# An antibody Fv against a DsrE/DsrF-like family protein

How can an antibody cover a surface that mixes charged side chains, exposed backbone and nonpolar patches? Burying a nonpolar group is usually favorable, but a polar group stripped of water needs a new partner. This site on a DsrE/DsrF-like family protein from Clostridiales Family XVII. Incertae Sedis poses both problems at once. Every structure and binding outcome here is computed, not measured.

Target sequence: MVLRNIVNLMHEMPDLFIELVVHGAGLSLAVATETTLKDEIADLQDKGVTIAVCQNTMQAQNLTASDLLPGMTMVRAGIAEIVRRQQEGFSYVKP

Starting Fv: VH: QVQLVQSGAEVKKPGASVKVSCKASGYTFLNSKINWVRQATGQGLEWMGWMNPYTGKTGYAQKFQGRVTMTRNTSISTAYMELSSLRSEDTAVYYCARIDLTPDPILARAMDVWGQGTTVTVSS VL: QSVLTQPPSVSAAPGQKVTISCSGSSSNIGSLFVYWYQQLPGTAPKLLIYSNNYRASGIPDRFSGSKSGTSATLGITGLQTGDEADYYCGTYDPDDNKRWVFGGGTKLTVL

In silico complex, binder last:
Amino acid sequence: MVLRNIVNLMHEMPDLFIELVVHGAGLSLAVATETTLKDEIADLQDKGVTIAVCQNTMQAQNLTASDLLPGMTMVRAGIAEIVRRQQEGFSYVKP
Amino acid sequence: QVQLVQSGAEVKKPGASVKVSCKASGYTFLNSKINWVRQATGQGLEWMGWMNPYTGKTGYAQKFQGRVTMTRNTSISTAYMELSSLRSEDTAVYYCARIDLTPDPILARAMDVWGQGTTVTVSS
Amino acid sequence: QSVLTQPPSVSAAPGQKVTISCSGSSSNIGSLFVYWYQQLPGTAPKLLIYSNNYRASGIPDRFSGSKSGTSATLGITGLQTGDEADYYCGTYDPDDNKRWVFGGGTKLTVL
């Protein structure tokens, strides 16, 4: 459902810069052995969506970059990334 | 340093096939998407298609559908483009170019690193 | 014919300013990001401008990009003989097979 909403947004507004910030309970989306959405995530990346993963959540779950799907951008704290991007003029949308 | 190094020039007869390689170094190959673009002598750039190294999925320009196959070998960080049923009109320089999927949403769609090009000559 | 129309050539003297146009439609330039590539003689294309008006790493600020409506423009000030090249605009459509479309190219001559 969340990923479908992103695809719909891109269809309606194809000139957007999109960053999906993954933190907290959402981290499993990006973990290669846990995710059920590998193909959908790859398709979003092929379309130009950046997927940012919270390192603080990874550390709390004893995960490293090698546990993730490829093409992930590491950020120290997911909440700080959301704030930083809004200061840069990004809109925040909680799916 | 990030680079894409392509295989050497090829001379082919009509009806043959050619397979061009594109070896990536200086970055994580799976964190990119590879595009192929060709350019005939004195002509413009013509997009041929894309390939995702992680999934192996591809998308081809309609003009090349049925004649082109884009593949990779992830263990050696190498992308391939194979064009079959060659004709003289396929004489061109063939480029690979990457799109980096990781660093910045503003840059994430740009072909930011290009290979040096591979000249393919089709003549009888 | 290319969907994105560029003049085949432009020229100006060293130190002068030149602009290169890229004309399209509402379905491409009007709704998609525009990219510019520089191709020096005998070399591969190089990313110059991405996402309408952002300069690629290492590109001096005398290169600029803009778009308005269905047209995009590459501006080059302080022309140098090393700027003689072919220049291509392009668009990326994430919803149409992640397709790239390029303009026909513009040859810049510095006289």
């Amino acid at each position: 459902m969340v990923l479908r909403n992103i695809v719909n947004l891109m269809h309606e507004m194809p000139d957007l810069f999109i960053e999906l910030v993954v933190h907290g309970a959402g981290l499993s989306l990006a973990v290669a052995t846990e995710t059920t959405l590998k193909d959908e995530i790859a398709d979003l990346q092929d379309k130009g969506v950046t997927i940012a993963v919270c390192q603080n959540t990874m550390q709390a779950q004893n995960l490293t970059a090698s546990d993730l799907l490829p093409g992930m951008t590491m950020v120290r704290a997911g909440i700080a990334e959301i704030v930083r991007r809004q200061q840069e003029g990004f809109s925040y949308v909680k799916p | 340093q990030v680079q894409l190094v392509q295989s050497g020039a090829e001379v082919k007869k009509p009806g043959a096939s050619v397979k061009v390689s594109c070896k990536a170094s200086g970055y994580t190959f799976l964190n990119s998407k590879i595009n192929w673009v060709r350019q005939a002598t004195g002509q413009g750039l013509e997009w041929m298609g894309w390939m995702n190294p992680y999934t192996g999925k591809t998308g081809y320009a309609q003009k090349f559908q049925g004649r082109v196959t884009m593949t990779r070998n992830t263990s050696i960080s190498t992308a391939y483009m194979e064009l079959s049923s060659l004709r003289s009109e396929d004489t061109a320089v063939y480029y690979c170019a990457r799109i980096d999927l990781t660093p910045d949403p503003i840059l994430a769609r740009a072909m930011d690193v290009w290979g040096q090009g591979t000249t393919v000559t089709v003549s009888s | 014919q290319s969907v994105l129309t560029q003049p085949p050539s432009v020229s100006a003297a060293p130190g002068q300013k030149v602009t290169i146009s890229c004309s399209g439609s509402s379905s491409n330039i009007g709704s998609l990001f525009v990219y510019w590539y520089q191709q020096l003689p005998g070399t591969a294309p190089k990313l110059l401008i991405y996402s309408n008006n952002y300069r690629a790493s290492g590109i001096p600020d005398r290169f600029s990009g803009s778009k308005s409506g269905t047209s995009a423009t590459l501006g080059i000030t302080g022309l140098q003989t090393g700027d003689e090249a072919d220049y291509y605009c392009g668009t990326y459509d994430p919803d149409d097979n992640k397709r790239w479309v390029f303009g026909g190219g513009t040859k810049l001559t510095v006289l």

Antibody residues are marked HC for the heavy chain or LC for the light chain, and unmarked residues belong to the target. Numbering is sequential along each chain.

## Step 1: HC Ile106→Arg

With HC Ile106→Arg in CDR-H3, predicted binding is stronger, and this becomes the best design so far. Isoleucine rests against Phe17. Arginine keeps that contact, reaches Phe90 and forms a salt bridge with Glu88. Its long hydrocarbon stem suits the aromatic rings, and the charge pairing apparently outweighs repulsion from nearby Arg85.

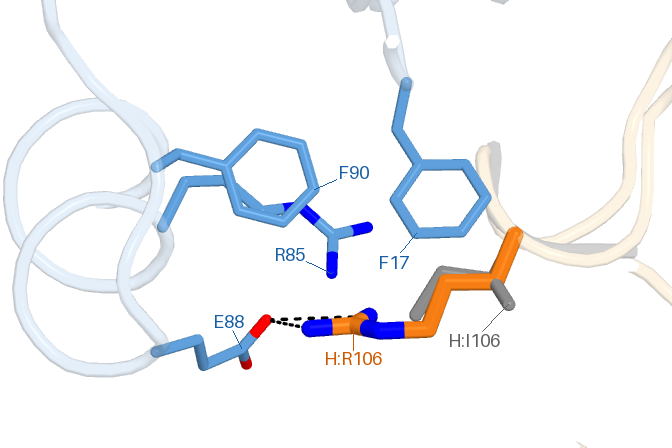
HC Ile106→Arg, with the old side chain gray, the new one orange, and target Phe17, Arg85, Glu88 and Phe90 blue. Only one of the repeated predictions is pictured each time, with dashes for its possible hydrogen bonds; a bond that most other predictions lack is treated as absent in the text.

## Step 2: LC Ser31→Arg

LC Ser31→Arg in CDR-L1 ranks about the same and is not kept. Serine's main chain hydrogen-bonds to that of Asp15. Arginine instead bonds to the His11 backbone and lies against Pro14, while LC Tyr92 loses contact with Lys47. The exchange appears roughly even.

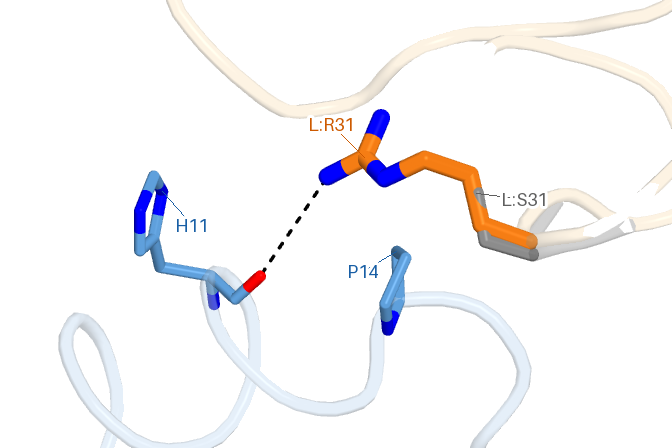
LC Ser31→Arg beside target His11 and Pro14.

## Step 3: HC Pro103→Ala/LC Tyr92→Phe

The pair HC Pro103→Ala/LC Tyr92→Phe ranks higher, and both replacements carry forward. At HC 103, proline and alanine alike only graze Thr50 and Thr73. In CDR-L3, phenylalanine stays against Lys47 but lacks tyrosine's hydrogen bond to the Asp46 backbone. HC Thr102 gains contact with Met72, perhaps because removing proline relaxes CDR-H3, but neither replacement can be credited alone.

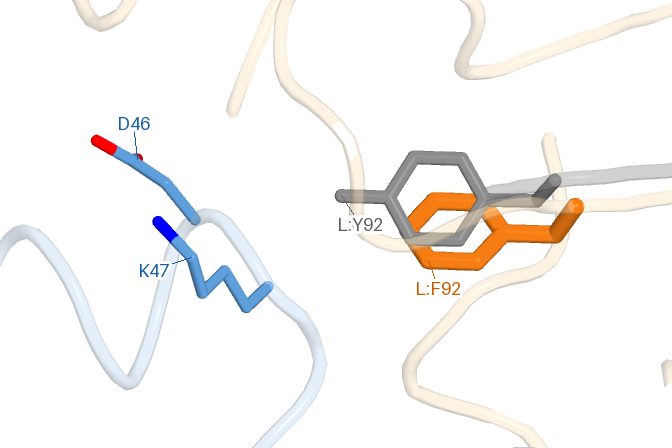
LC Tyr92→Phe with target Asp46 and Lys47.

## Step 4: HC Leu101→Thr

By the model, the HC Leu101→Thr variant is far less likely to bind, so leucine stays. This CDR-H3 leucine fits against Gln45 and Gly71. Shorter, more polar threonine may fill that space poorly, but the variant cannot be placed reliably on the target, so its contacts are unknown.

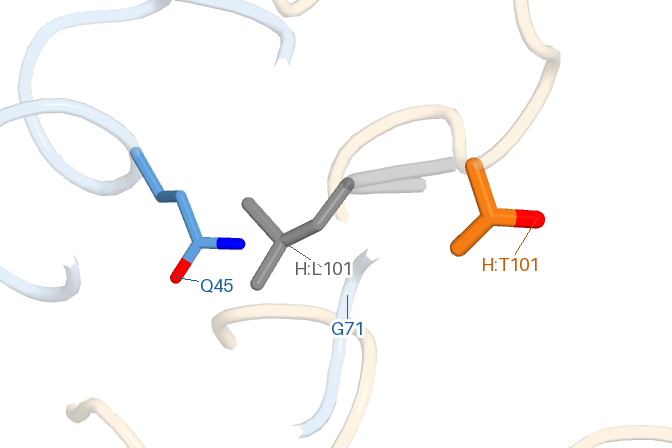
HC Leu101→Thr laid onto the earlier design's pose, near target Gln45 and Gly71.

## Step 5: HC Arg106→Leu

HC Arg106→Leu is expected to reduce affinity and is dropped. Leucine still touches Phe17 but gives up Phe90 and the Glu88 salt bridge. Relief from the like charge of Arg85 seems too small to compensate.

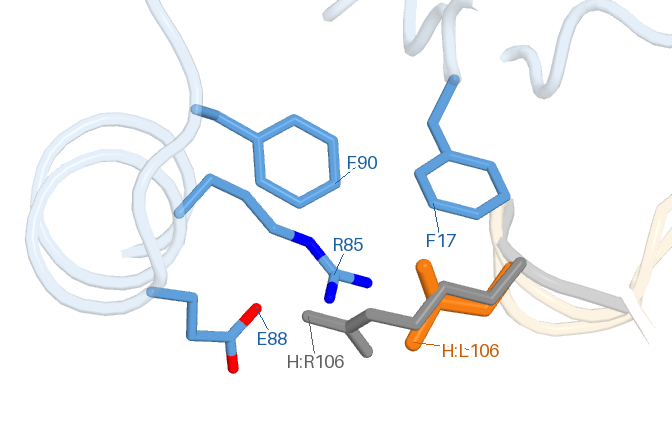
HC Arg106→Leu among target Phe17, Arg85, Glu88 and Phe90.

## Step 6: LC Pro94→Trp

Predicted binding is essentially unchanged by LC Pro94→Trp in CDR-L3, and proline remains. Tryptophan keeps proline's contacts with Met10 and Lys47 and extends to His11. Elsewhere HC Ala108 meets Gly48, but contacts with Asp46 and Met72 and the backbone bond to Asp15 are lost. The larger ring may disturb as much as it adds.

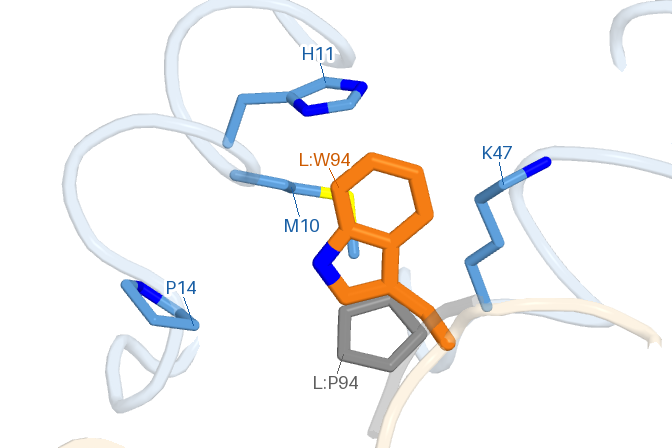
LC Pro94→Trp with target Met10, His11, Pro14 and Lys47.

## Step 7: HC Pro105→Gln

HC Pro105→Gln ranks about level with the best design so far and is not adopted. This CDR-H3 proline sits against Glu19, Thr50, Arg85 and Phe90. Glutamine touches Phe17, Ile18 and Phe90, and hydrogen-bonds to Arg85 and, through its backbone, Thr50. The cost of dehydrating polar groups, along with shifts such as HC Leu101 leaving Gly71, may offset those bonds.

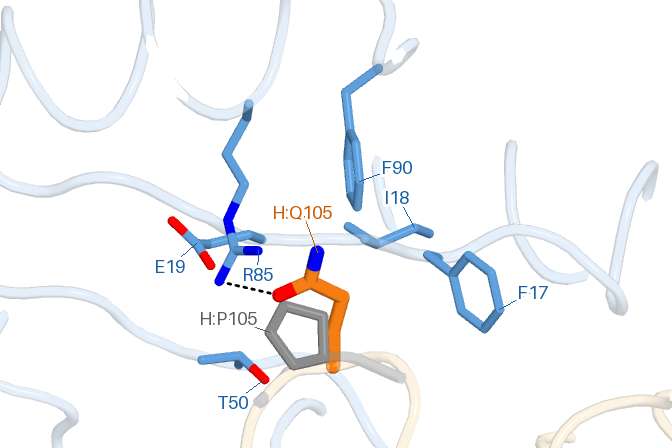
HC Pro105→Gln amid target Phe17, Ile18, Glu19, Thr50, Arg85 and Phe90.

## Step 8: LC Ser31→Gly

LC Ser31→Gly leaves expected affinity about the same and is set aside. The hydrogen bond to Asp15 runs between backbones, so glycine makes it too. Serine's side chain seems to contribute little.

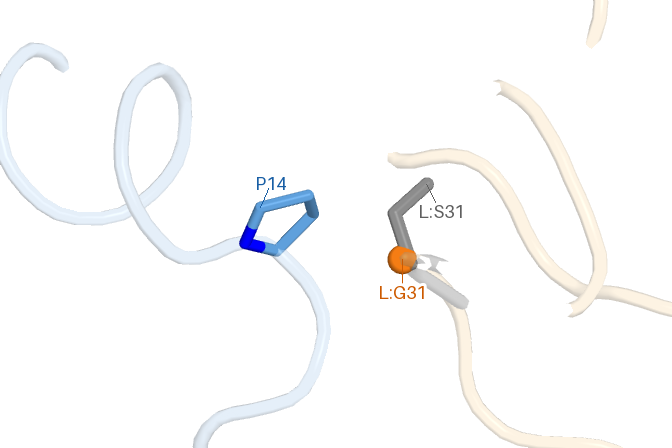
LC Ser31→Gly near target Pro14.

## Step 9: LC Ser31→Arg

Made on the design carrying the step 3 pair, LC Ser31→Arg ranks higher and becomes the best design so far. Arginine trades the Asp15 backbone bond for contact with Pro14. LC Asp95 now touches and hydrogen-bonds to His11, and HC Ala108 meets Gly48, although some HC contacts with Asp43, Asp46 and Gly71 disappear. The same replacement is neutral in step 2, which suggests that its value depends on the surrounding loops.

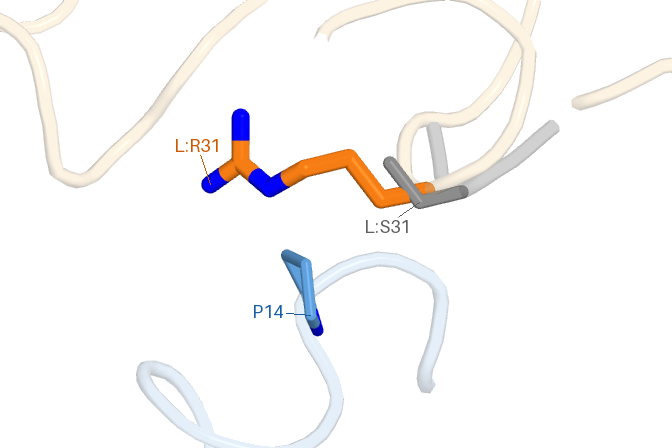
LC Ser31→Arg next to target Pro14.

## Step 10: HC Arg106→Leu

On this updated design, HC Arg106→Leu makes predicted binding much weaker, and arginine stays. Leucine again retains Phe17 but cannot pair with Glu88, the likely source of the loss. The contacts do not explain why the penalty exceeds that in step 5.

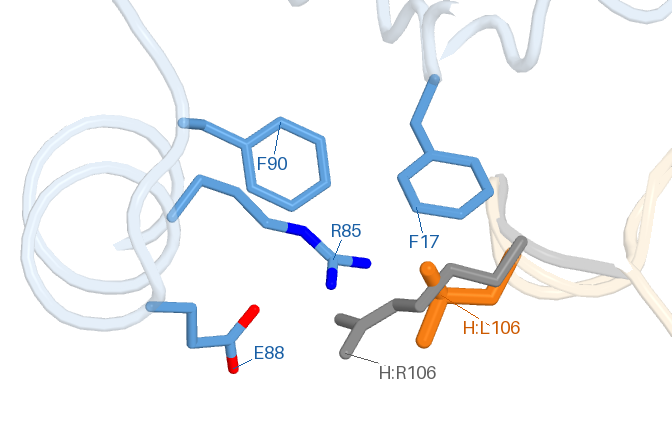
HC Arg106→Leu with target Phe17, Arg85, Glu88 and Phe90.

## Step 11: HC Asp104→Ser/HC Arg109→Ile

Together, HC Asp104→Ser/HC Arg109→Ile rank far lower, and neither is kept. Aspartate forms a salt bridge with Arg85, which serine merely brushes. Arginine lies against Gly48 and hydrogen-bonds to the backbones of Pro14 and Leu16, whereas isoleucine has no side-chain donor and hardly reaches the target. Either loss from CDR-H3 could be costly, and their effects cannot be separated.

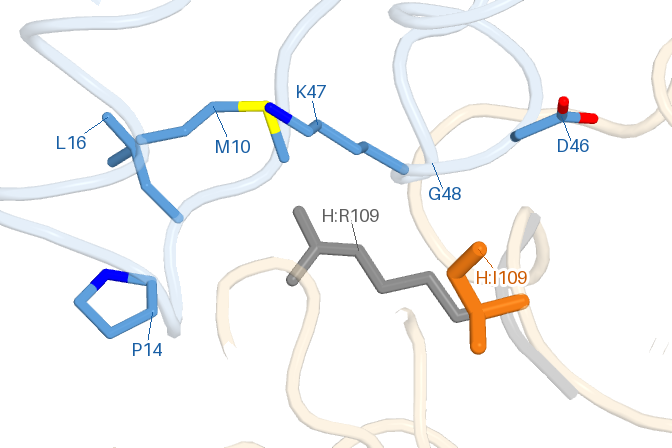
HC Arg109→Ile with target Met10, Pro14, Leu16, Asp46, Lys47 and Gly48.

## Step 12: HC Arg106→Tyr/LC Phe33→Tyr

The combination HC Arg106→Tyr/LC Phe33→Tyr is expected to reduce affinity sharply and is discarded. HC Tyr106 touches Phe17 and Phe90 but offers Glu88 a hydrogen bond in place of a salt bridge. In CDR-L1, phenylalanine covers Asp15, Leu16 and Phe17. Tyrosine there loses Leu16 while bonding to the Asp15 and Phe17 backbones. The new bonds apparently do not repay the lost charge and packing, though this step alone cannot apportion the cost.

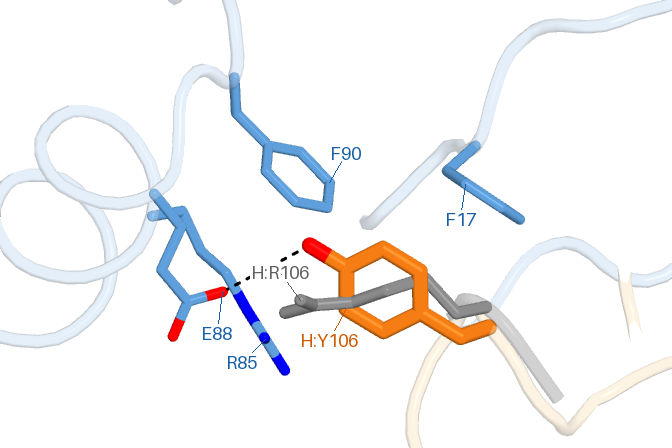
HC Arg106→Tyr beside target Phe17, Arg85, Glu88 and Phe90.

## Step 13: LC Ser51→Leu

With LC Ser51→Leu in CDR-L2, the model finds binding far less likely, so serine remains. Both residues touch Phe17, but with leucine present LC Tyr54 loses that ring and LC Asp95 no longer rests against His11. The added bulk probably crowds a patch that is already well covered.

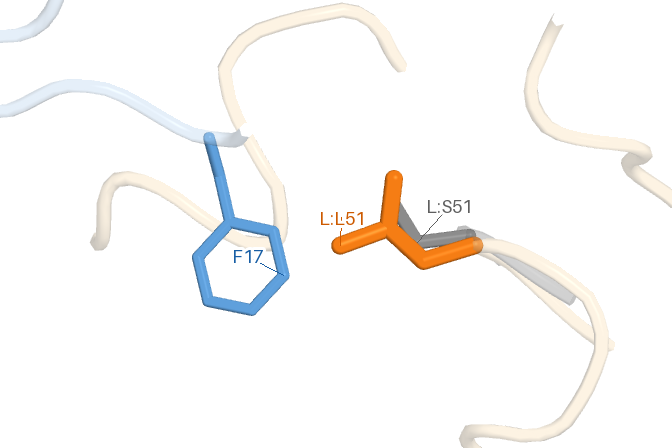
LC Ser51→Leu next to target Phe17.

## Step 14: HC Asn31→Asp

HC Asn31→Asp in CDR-H1 has no clear effect on predicted binding and is not carried forward. These similarly shaped residues both touch Gly71 and hydrogen-bond to its backbone, so the added charge appears to be tolerated.

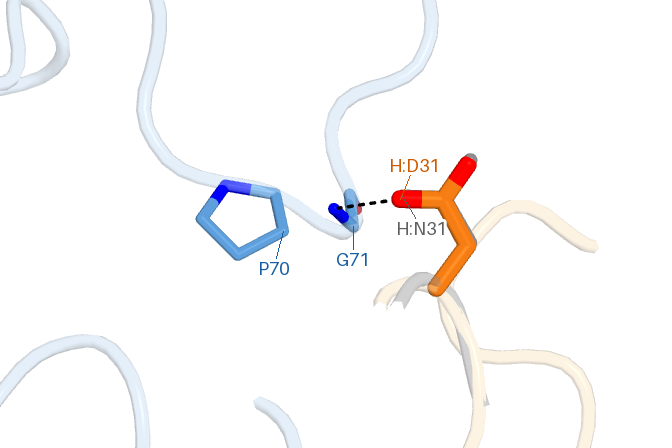
HC Asn31→Asp with target Pro70 and Gly71.

## Step 15: HC Arg106→Tyr

Alone, HC Arg106→Tyr ranks lower, and arginine is retained. Tyrosine keeps Phe17 and adds Phe90, but its neutral hydroxyl seems a poorer partner for Glu88 than arginine's charged tip. LC Asp95 also loses His11. The decline is smaller than in step 12, suggesting that LC Phe33→Tyr adds a penalty in that pair.

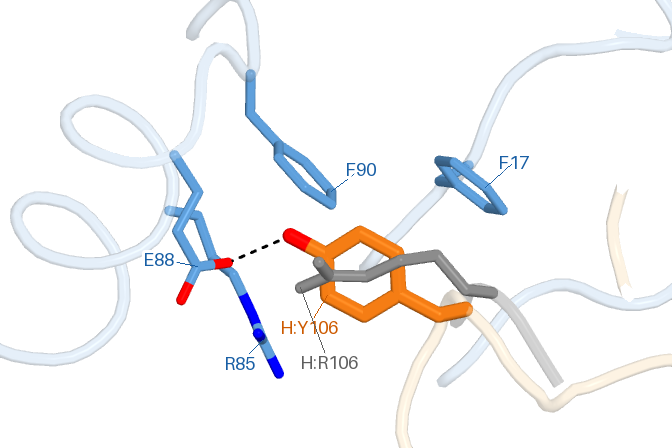
HC Arg106→Tyr among target Phe17, Arg85, Glu88 and Phe90.

## Step 16: LC Phe92→Lys

Predicted binding is weaker with LC Phe92→Lys, so phenylalanine stays. The ring lies against Lys47, whereas the new lysine finds no lasting target contact, and LC Lys98 also leaves Lys47. A nonpolar face probably suits the hydrocarbon stem of Lys47 better than another flexible, positive side chain does.

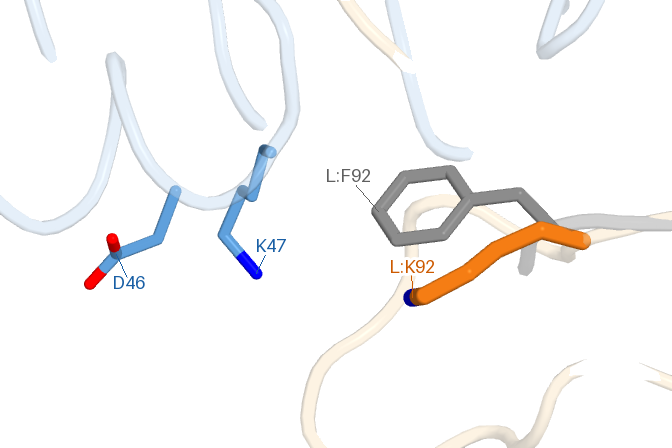
LC Phe92→Lys near target Asp46 and Lys47.

## Step 17: HC Ala103→Gly/HC Arg106→His

The variant HC Ala103→Gly/HC Arg106→His is less likely to bind, by the model, and is not kept. Alanine only skims Thr50, while glycine's backbone hydrogen-bonds to Thr73. Histidine touches Phe17 and Phe90 but, being shorter and mostly neutral, forms no salt bridge with Glu88. That loss fits the other HC 106 variants, although glycine's flexibility may also contribute.

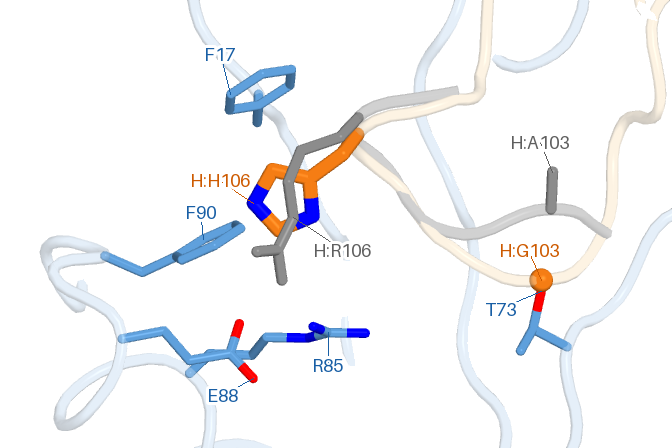
HC Ala103→Gly/HC Arg106→His with target Phe17, Thr73, Arg85, Glu88 and Phe90.

## The resulting design

The best design overall comes from step 9 and ranks far higher than the start, with a confidently predicted interface. It carries HC Pro103→Ala/HC Ile106→Arg/LC Ser31→Arg/LC Tyr92→Phe.

Final Fv: VH: QVQLVQSGAEVKKPGASVKVSCKASGYTFLNSKINWVRQATGQGLEWMGWMNPYTGKTGYAQKFQGRVTMTRNTSISTAYMELSSLRSEDTAVYYCARIDLTADPRLARAMDVWGQGTTVTVSS VL: QSVLTQPPSVSAAPGQKVTISCSGSSSNIGRLFVYWYQQLPGTAPKLLIYSNNYRASGIPDRFSGSKSGTSATLGITGLQTGDEADYYCGTFDPDDNKRWVFGGGTKLTVL

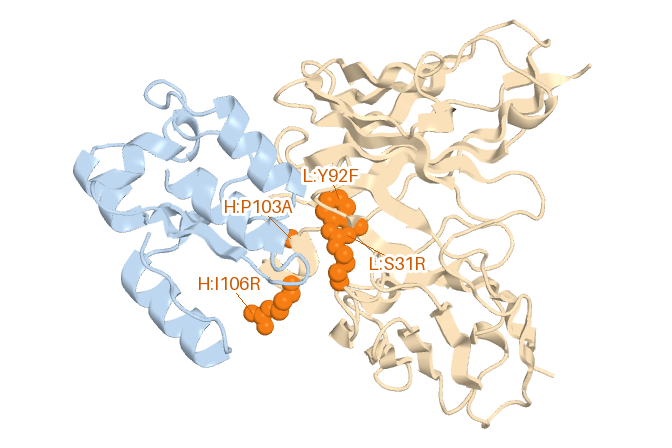
The final complex, with the target pale blue, the binder pale orange and side chains that differ from the start as orange spheres.

## What this target wants from a binder

The predictions most clearly favor arginine at HC 106, where one side chain can both cover Phe17 and pair with Glu88. They also favor leucine at HC 101 against Gln45 and an aromatic ring at LC 92 against Lys47. HC Asp104 and HC Arg109, tested only together, supply partners for Arg85 and the backbone around Pro14. Near Phe17, the preferred arrangement has a small residue at LC 51 alongside LC Phe33 and LC Tyr54. Arginine at LC 31 is favored once HC Ala103 and LC Phe92 are present.

HC 31, HC 105 and LC 94 tolerate the replacements tried without predicted benefit, so extra contacts alone are a poor guide. The predictions argue against removing charged partners from CDR-H3, putting a short polar residue at HC 101, adding bulk at LC 51, or placing a positive charge at LC 92.